Side-chain swaps in a minibinder against MgrA

An arginine on one helix of MgrA meets the starting binder in two ways, pairing its charge with a glutamate while lying against a methionine. Around it spreads a surface of basic side chains interspersed with nonpolar ones. MgrA is a helix-turn-helix transcriptional regulator, and the binder is a helical miniprotein of 71 residues.

Target sequence: MSDEKEIQLASELRFIIGRLSKKIRKTSATAEKLSLTERSTMALIFQHEEILPNELAAMEKITTQSMSQILSNLLNLGLIKRRISALDKRKVIISLSEEGISLIHKSRSEKDEWLNRALEATCNAEEQEVLKKALAPLAKLVDFE

Starting binder: SDERDAAIFRFYLENVMDDEEIAELRERLILRAEAQGGEAEGVSEDMTPDEIMRVMSPEDIRQFIAFMDFL

The arginine is the target's R25, and its partners are the binder's E21 and M68. Each round changes the running best and is compared with it. All structures and rankings here are computed predictions, and none is a laboratory measurement.

The first round makes the swap F67H in the binder's fourth helix, and the design ranks higher. The phenylalanine lay against the target's L36, R39 and S40. Histidine instead hydrogen-bonds to S40 and rests against A43 and L44, while the binder's M68 and D69 gain polar contacts with the target's R25. A ring that can also bond to a hydroxyl seems to suit this partly polar patch. F67H is carried forward.

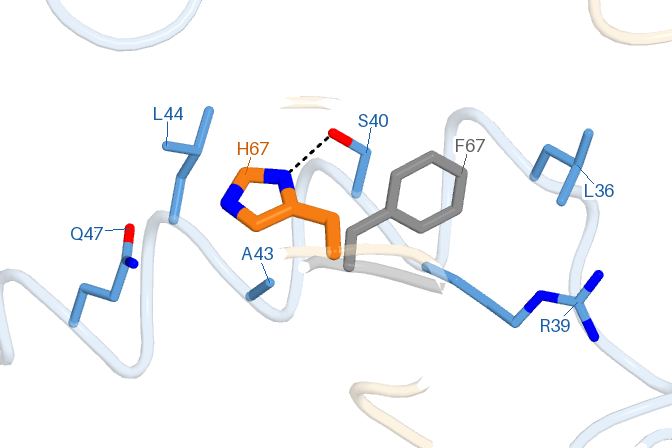
F67H near the target's L36, S40, A43 and L44, with the old side chain in gray, the new one in orange and target residues in blue. Throughout, dashed lines are the polar contacts of just the one model drawn; the discussion ignores those that don't recur across predictions.

With E21D, in the second helix, the ranking is about the same. The shorter acid keeps the salt bridge to the target's R25 and trades R39 for K26, although the binder's M68 and D69 lose their new links to R25. This basic cluster apparently offers partners for an acid of either length. The running best keeps E21.

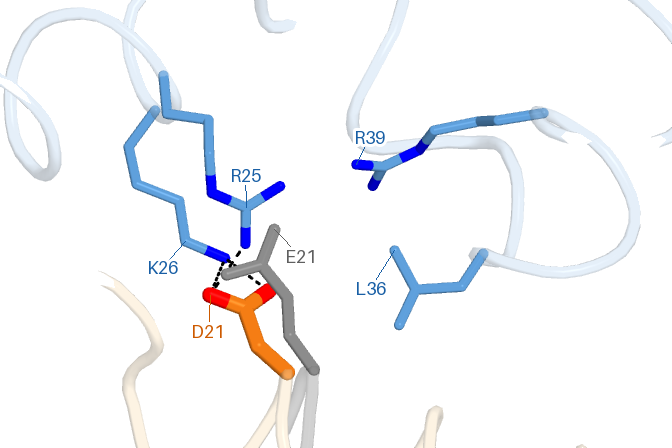
E21D beside the target's R25, K26 and R39.

F70L, in the binder's C-terminal tail, ranks far lower and is dropped. Leucine still touches the target's A43, F46 and I104, but the backbone hydrogen bond to R108 disappears. The larger, flat ring may be needed to fill this nonpolar patch and hold the tail in register.

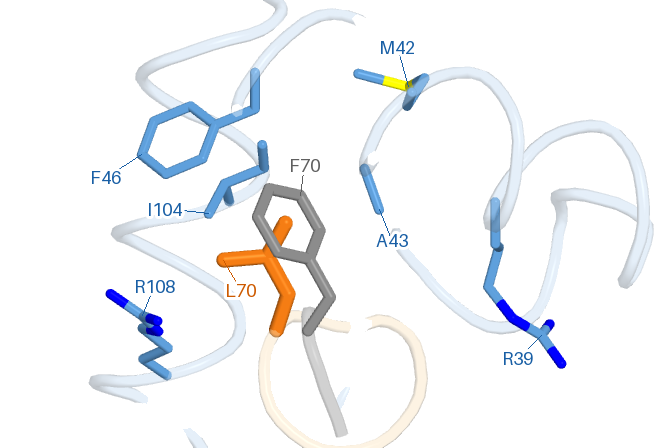
F70L among the target's A43, F46, I104 and R108.

The next round combines N15D+D50E and ranks higher. In the first helix, the asparagine merely rested against the target's R14, whereas aspartate forms a salt bridge with it. Position 50, in the third helix, has no lasting contact with the target in either form, and the binder's E21 loses its bridge to R39. The new charge pair is the likelier cause of the gain, but neither swap is tested alone. Both join the running best.

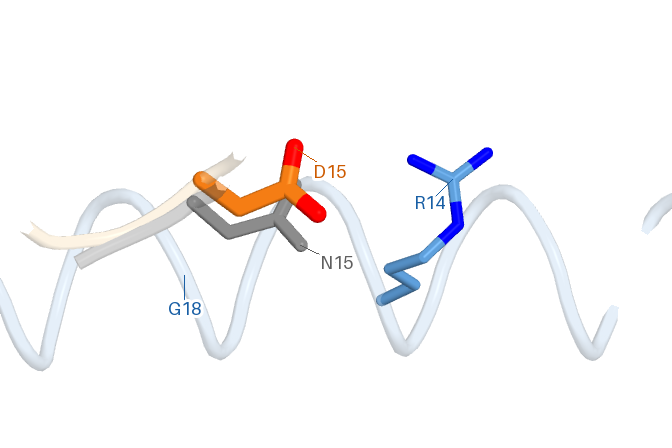
N15D beside the target's R14 and G18.

A40Q leaves the ranking essentially where it was and is not kept. Neither side chain at this binder loop position makes a sustained contact with the target, so the added amide has no evident partner.

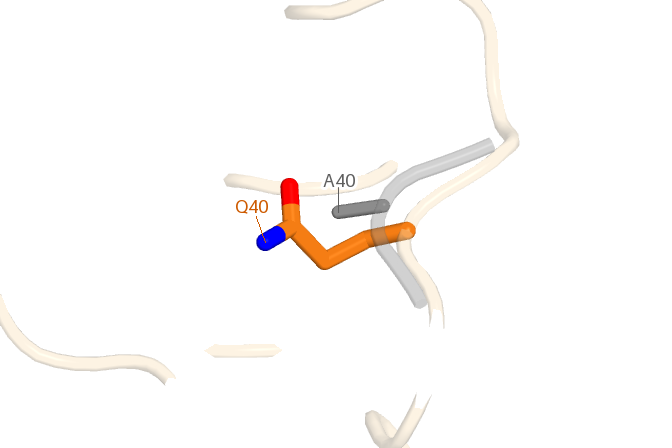
A40Q, with no target residue near enough to be drawn.

E21Q+A35M ranks far lower. Without its charge, residue 21 gives up salt bridges, here to the target's R25 and K26, and only grazes the surface. Further along the second helix, methionine keeps alanine's contacts with the target's I62 and T63 and adds K61. Lost charge pairing would fit the earlier tolerance of aspartate, though the bulkier methionine could also be responsible. Both swaps are discarded.

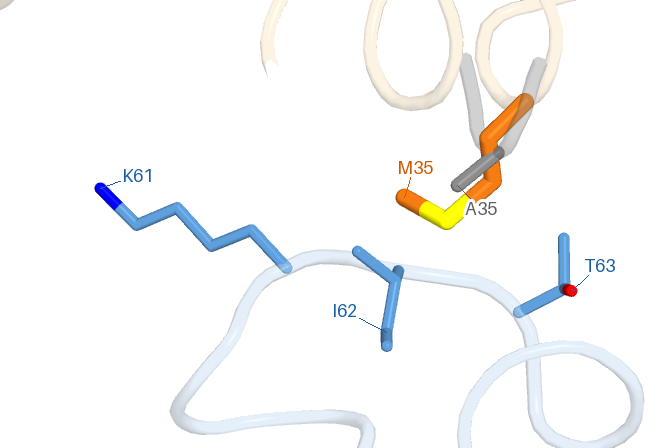
A35M against the target's K61, I62 and T63.

Trimming a tail residue with D69A ranks lower, so the aspartate stays. Alanine cannot maintain the salt bridge to the target's R25 and finds no other partner, while the neighbouring F70 loses touch with the target's M42. The binder's E21 regains R39, but that apparently does not compensate.

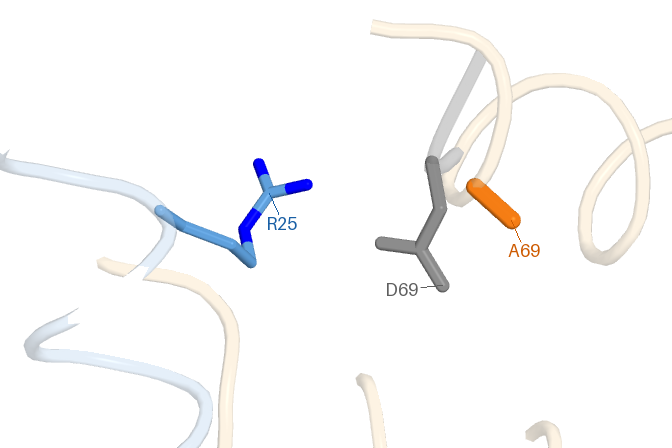
D69A near the target's R25.

For R32H+D69E, the ranking is far lower. The arginine, in the second helix, engaged the target's E60 through a salt bridge and a hydrogen bond to its backbone; histidine retains only the contact with K61. Glutamate at 69, despite its unchanged charge, no longer pairs with the target's R25. The binder's R28 also loses its bond to S40. With losses at both sites, the fall cannot be assigned to one swap, and neither is kept.

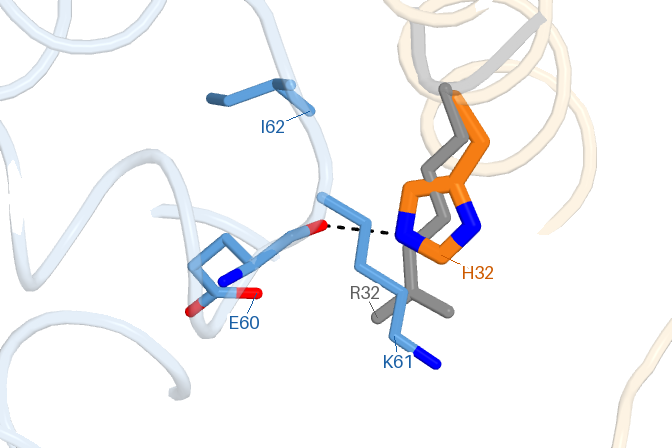
R32H beside the target's E60, K61 and I62.

R28Y, one helical turn from position 32, ranks higher. Arginine hydrogen-bonded to the target's S40 and formed a salt bridge with E60. Tyrosine bonds to the backbone of E60 and lays its ring against E60 and I62, a mix of polar and nonpolar contact that plausibly fits this target loop better. Elsewhere the binder's V16 gains a backbone hydrogen bond with R25 and F64 meets L36, while R32 loses its bond to the E60 backbone and D69 its bridge to R25. The tyrosine enters the running best.

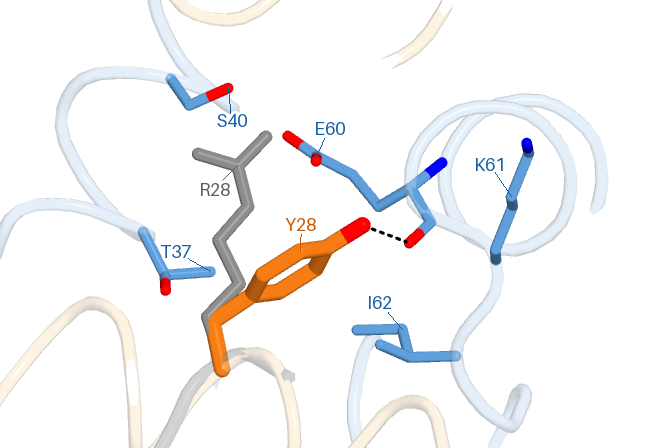
R28Y near the target's S40, E60 and I62.

Y28F+D60L ranks far lower and is set aside. Phenylalanine preserves the ring contacts with the target's E60 and I62 but has no hydroxyl to bond to the backbone. Leucine at binder position 60, in the fourth helix, forfeits the salt bridge to the target's K61, which the binder's E59 picks up. Either lost polar contact could explain the result.

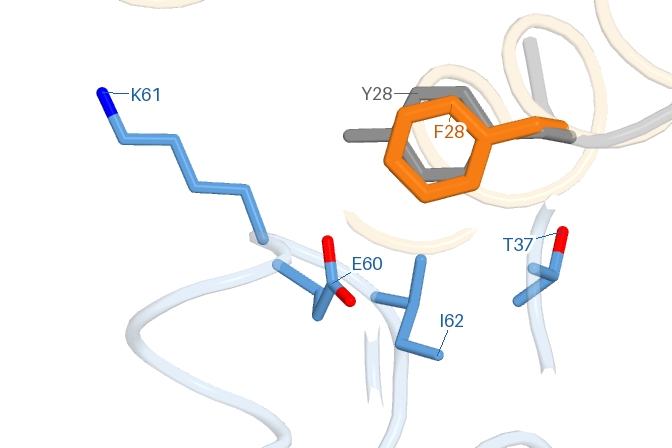
Y28F against the target's E60 and I62.

The pair R4H+M17Q also ranks far lower. From the first helix, R4 held the target's C-terminus, forming a salt bridge with E145 and hydrogen bonds to the backbone of V142 and F144. Histidine, shorter and mostly neutral, keeps none of this, and the binder's S1 lets go of E145 too. Loop residue 17 only brushes the target before and after. The contacts therefore point to R4H, without isolating it, and the running best is unchanged.

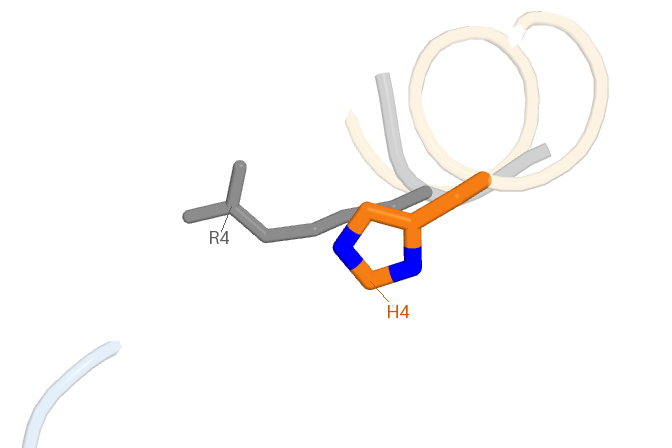
R4H, with the old binder laid onto the new pose and no target residue close enough to be drawn.

E34V makes no appreciable difference to the ranking and is not adopted. Both side chains only skim the target's T63, suggesting that this second-helix position lies too near the rim for its charge to matter.

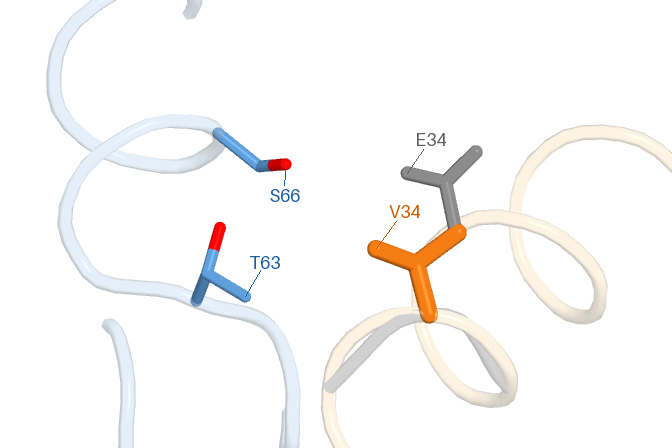
E34V near the target's T63 and S66.

Y28Q+H67L ranks lower. Glutamine loses tyrosine's ring contacts and its hydrogen bond to the target's E60 backbone. Leucine still touches the target's S40, but gives up the hydrogen bonds histidine now makes to S40 and Q47, along with contact with A43 and L44. The result is consistent with a preference for polar rings, although the two effects cannot be separated. Y28 and H67 remain.

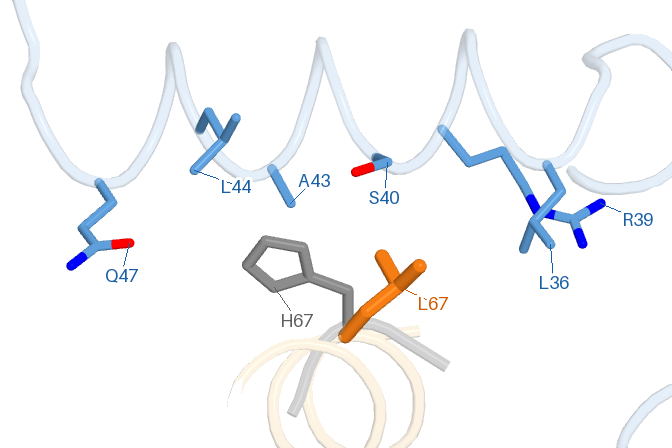
H67L among the target's S40, A43, L44 and Q47.

After L31V, in the second helix, the design ranks about level. Leucine lightly brushed the target's I62 and S66, and valine settles more firmly against I62. Small gains and losses elsewhere seem to cancel, and the running best retains leucine.

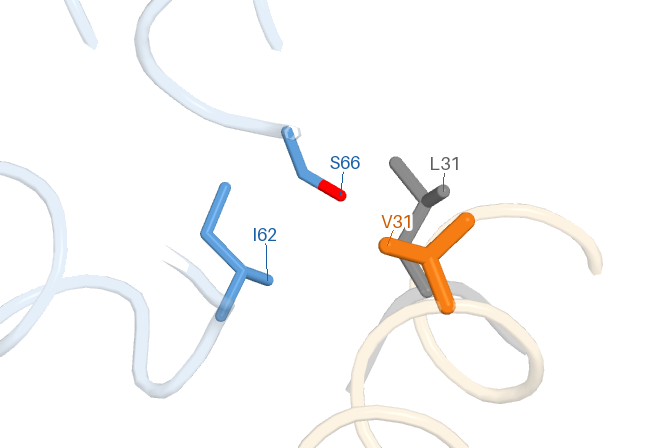
L31V beside the target's I62 and S66.

R32K ranks lower and is not kept. Lysine, like arginine, lies against the target's K61 with their positive charges close together, so the local contacts do not explain the drop. Further away, the binder's S1 loses its bond to E145 and E21 its bridge to R39.

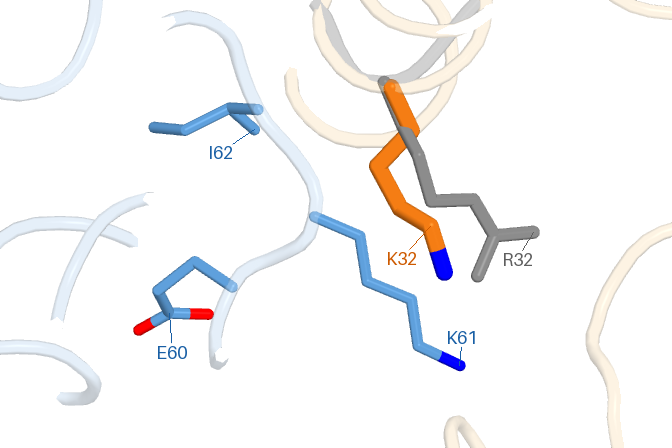
R32K near the target's E60, K61 and I62.

Reversing the charge with R32E ranks far lower, and arginine again stays. Glutamate removes the like-charge pairing with the target's K61 and still touches that residue, but forms no salt bridge with it. The target's acidic E60 nearby may disfavor an acid. Since lysine also falls short, arginine's shape or bonding ability may matter as well as its charge.

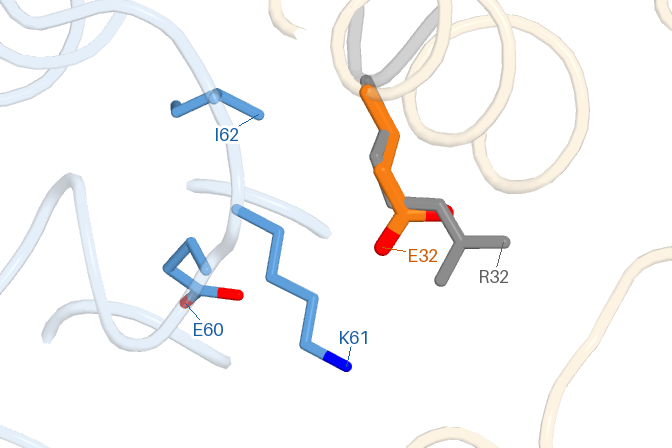
Binder swap R32E near the target's E60, K61 and I62.

L31S ranks much as the running best does and is not carried forward. Serine grazes the target's I62 and S66 just as leucine does. Taken with the valine result, this suggests that the position needs neither bulk nor a nonpolar side chain.

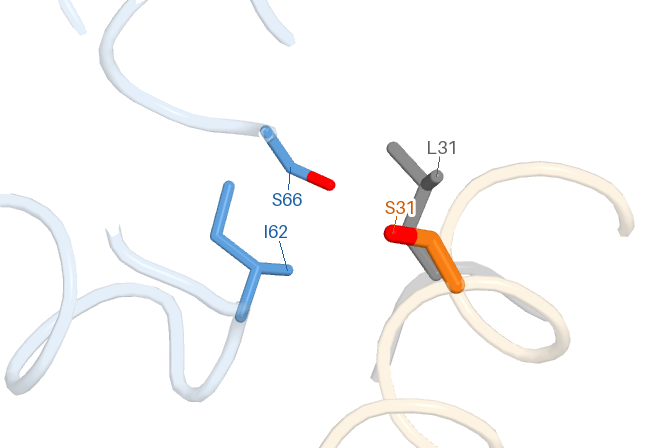
L31S beside the target's I62 and S66.

L71A, at the binder's C-terminus, ranks far lower and is rejected. Leucine nestled among the target's A31, R39, L103 and I104, with its backbone hydrogen-bonded to S107 and K111. Alanine loses those bonds and makes only glancing contact with I104 and R108. Even the distant S1 and R4 lose hydrogen bonds to the target's C-terminus. The leucine side chain probably seats the end of the chain so that its backbone can bond.

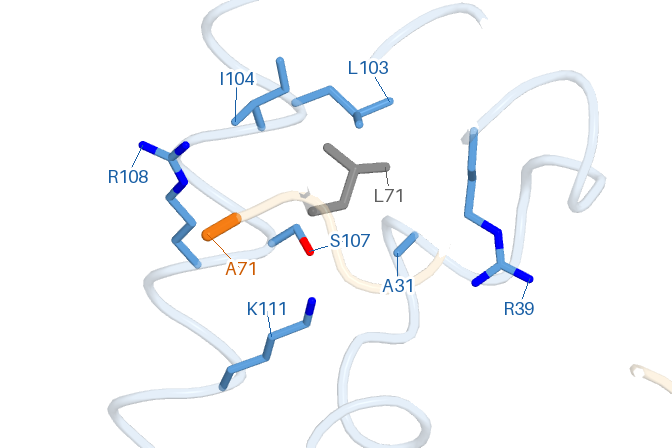
L71A among the target's A31, R39, L103, I104, S107 and K111.

The best design overall is the one reached in the ninth round, carrying N15D+R28Y+D50E+F67H. It ranks far higher than the starting binder, and its interface is predicted with confidence.

Final binder: SDERDAAIFRFYLEDVMDDEEIAELREYLILRAEAQGGEAEGVSEDMTPEEIMRVMSPEDIRQFIAHMDFL

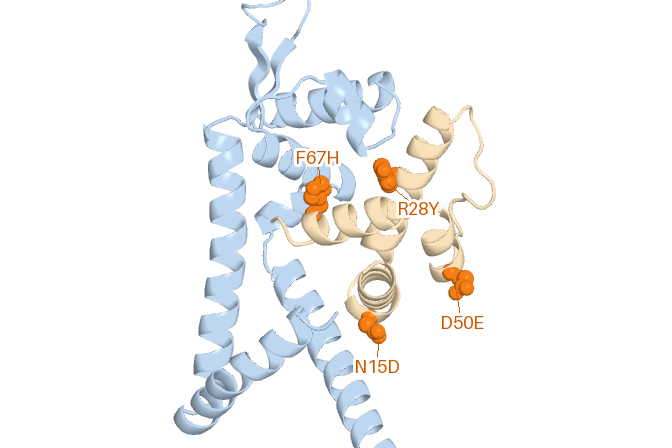
The final complex, with the target in pale blue, the binder in pale orange and the side chains that differ from the start as orange spheres.

For this target, the predictions favor a binder whose tail sets large nonpolar side chains into the surface around the target's I104: phenylalanine at 70 and leucine at 71. They favor rings that can hydrogen-bond at two other binder positions, histidine at 67 facing the target's S40 and Q47, and tyrosine at 28 facing the E60 backbone and I62. Arginine is preferred at 32, for reasons the contacts leave unclear.

Complementary charges appear to complete the interface. Aspartate is favored at binder position 69, near the target's R25, although its bridge comes and goes. Evidence from paired swaps, which is less certain, supports acids at 15 for the target's R14, at 21 for R25 and its basic neighbours, and at 60 for K61, along with arginine at 4 for the target's C-terminus. Binder positions 31, 34 and 40 tolerate the swaps tried without gaining from them. The changes to avoid are shrinking the tail's nonpolar residues, stripping charges or hydrogen-bonding groups that have a partner, and replacing the binder's R32 merely because it sits beside a like charge.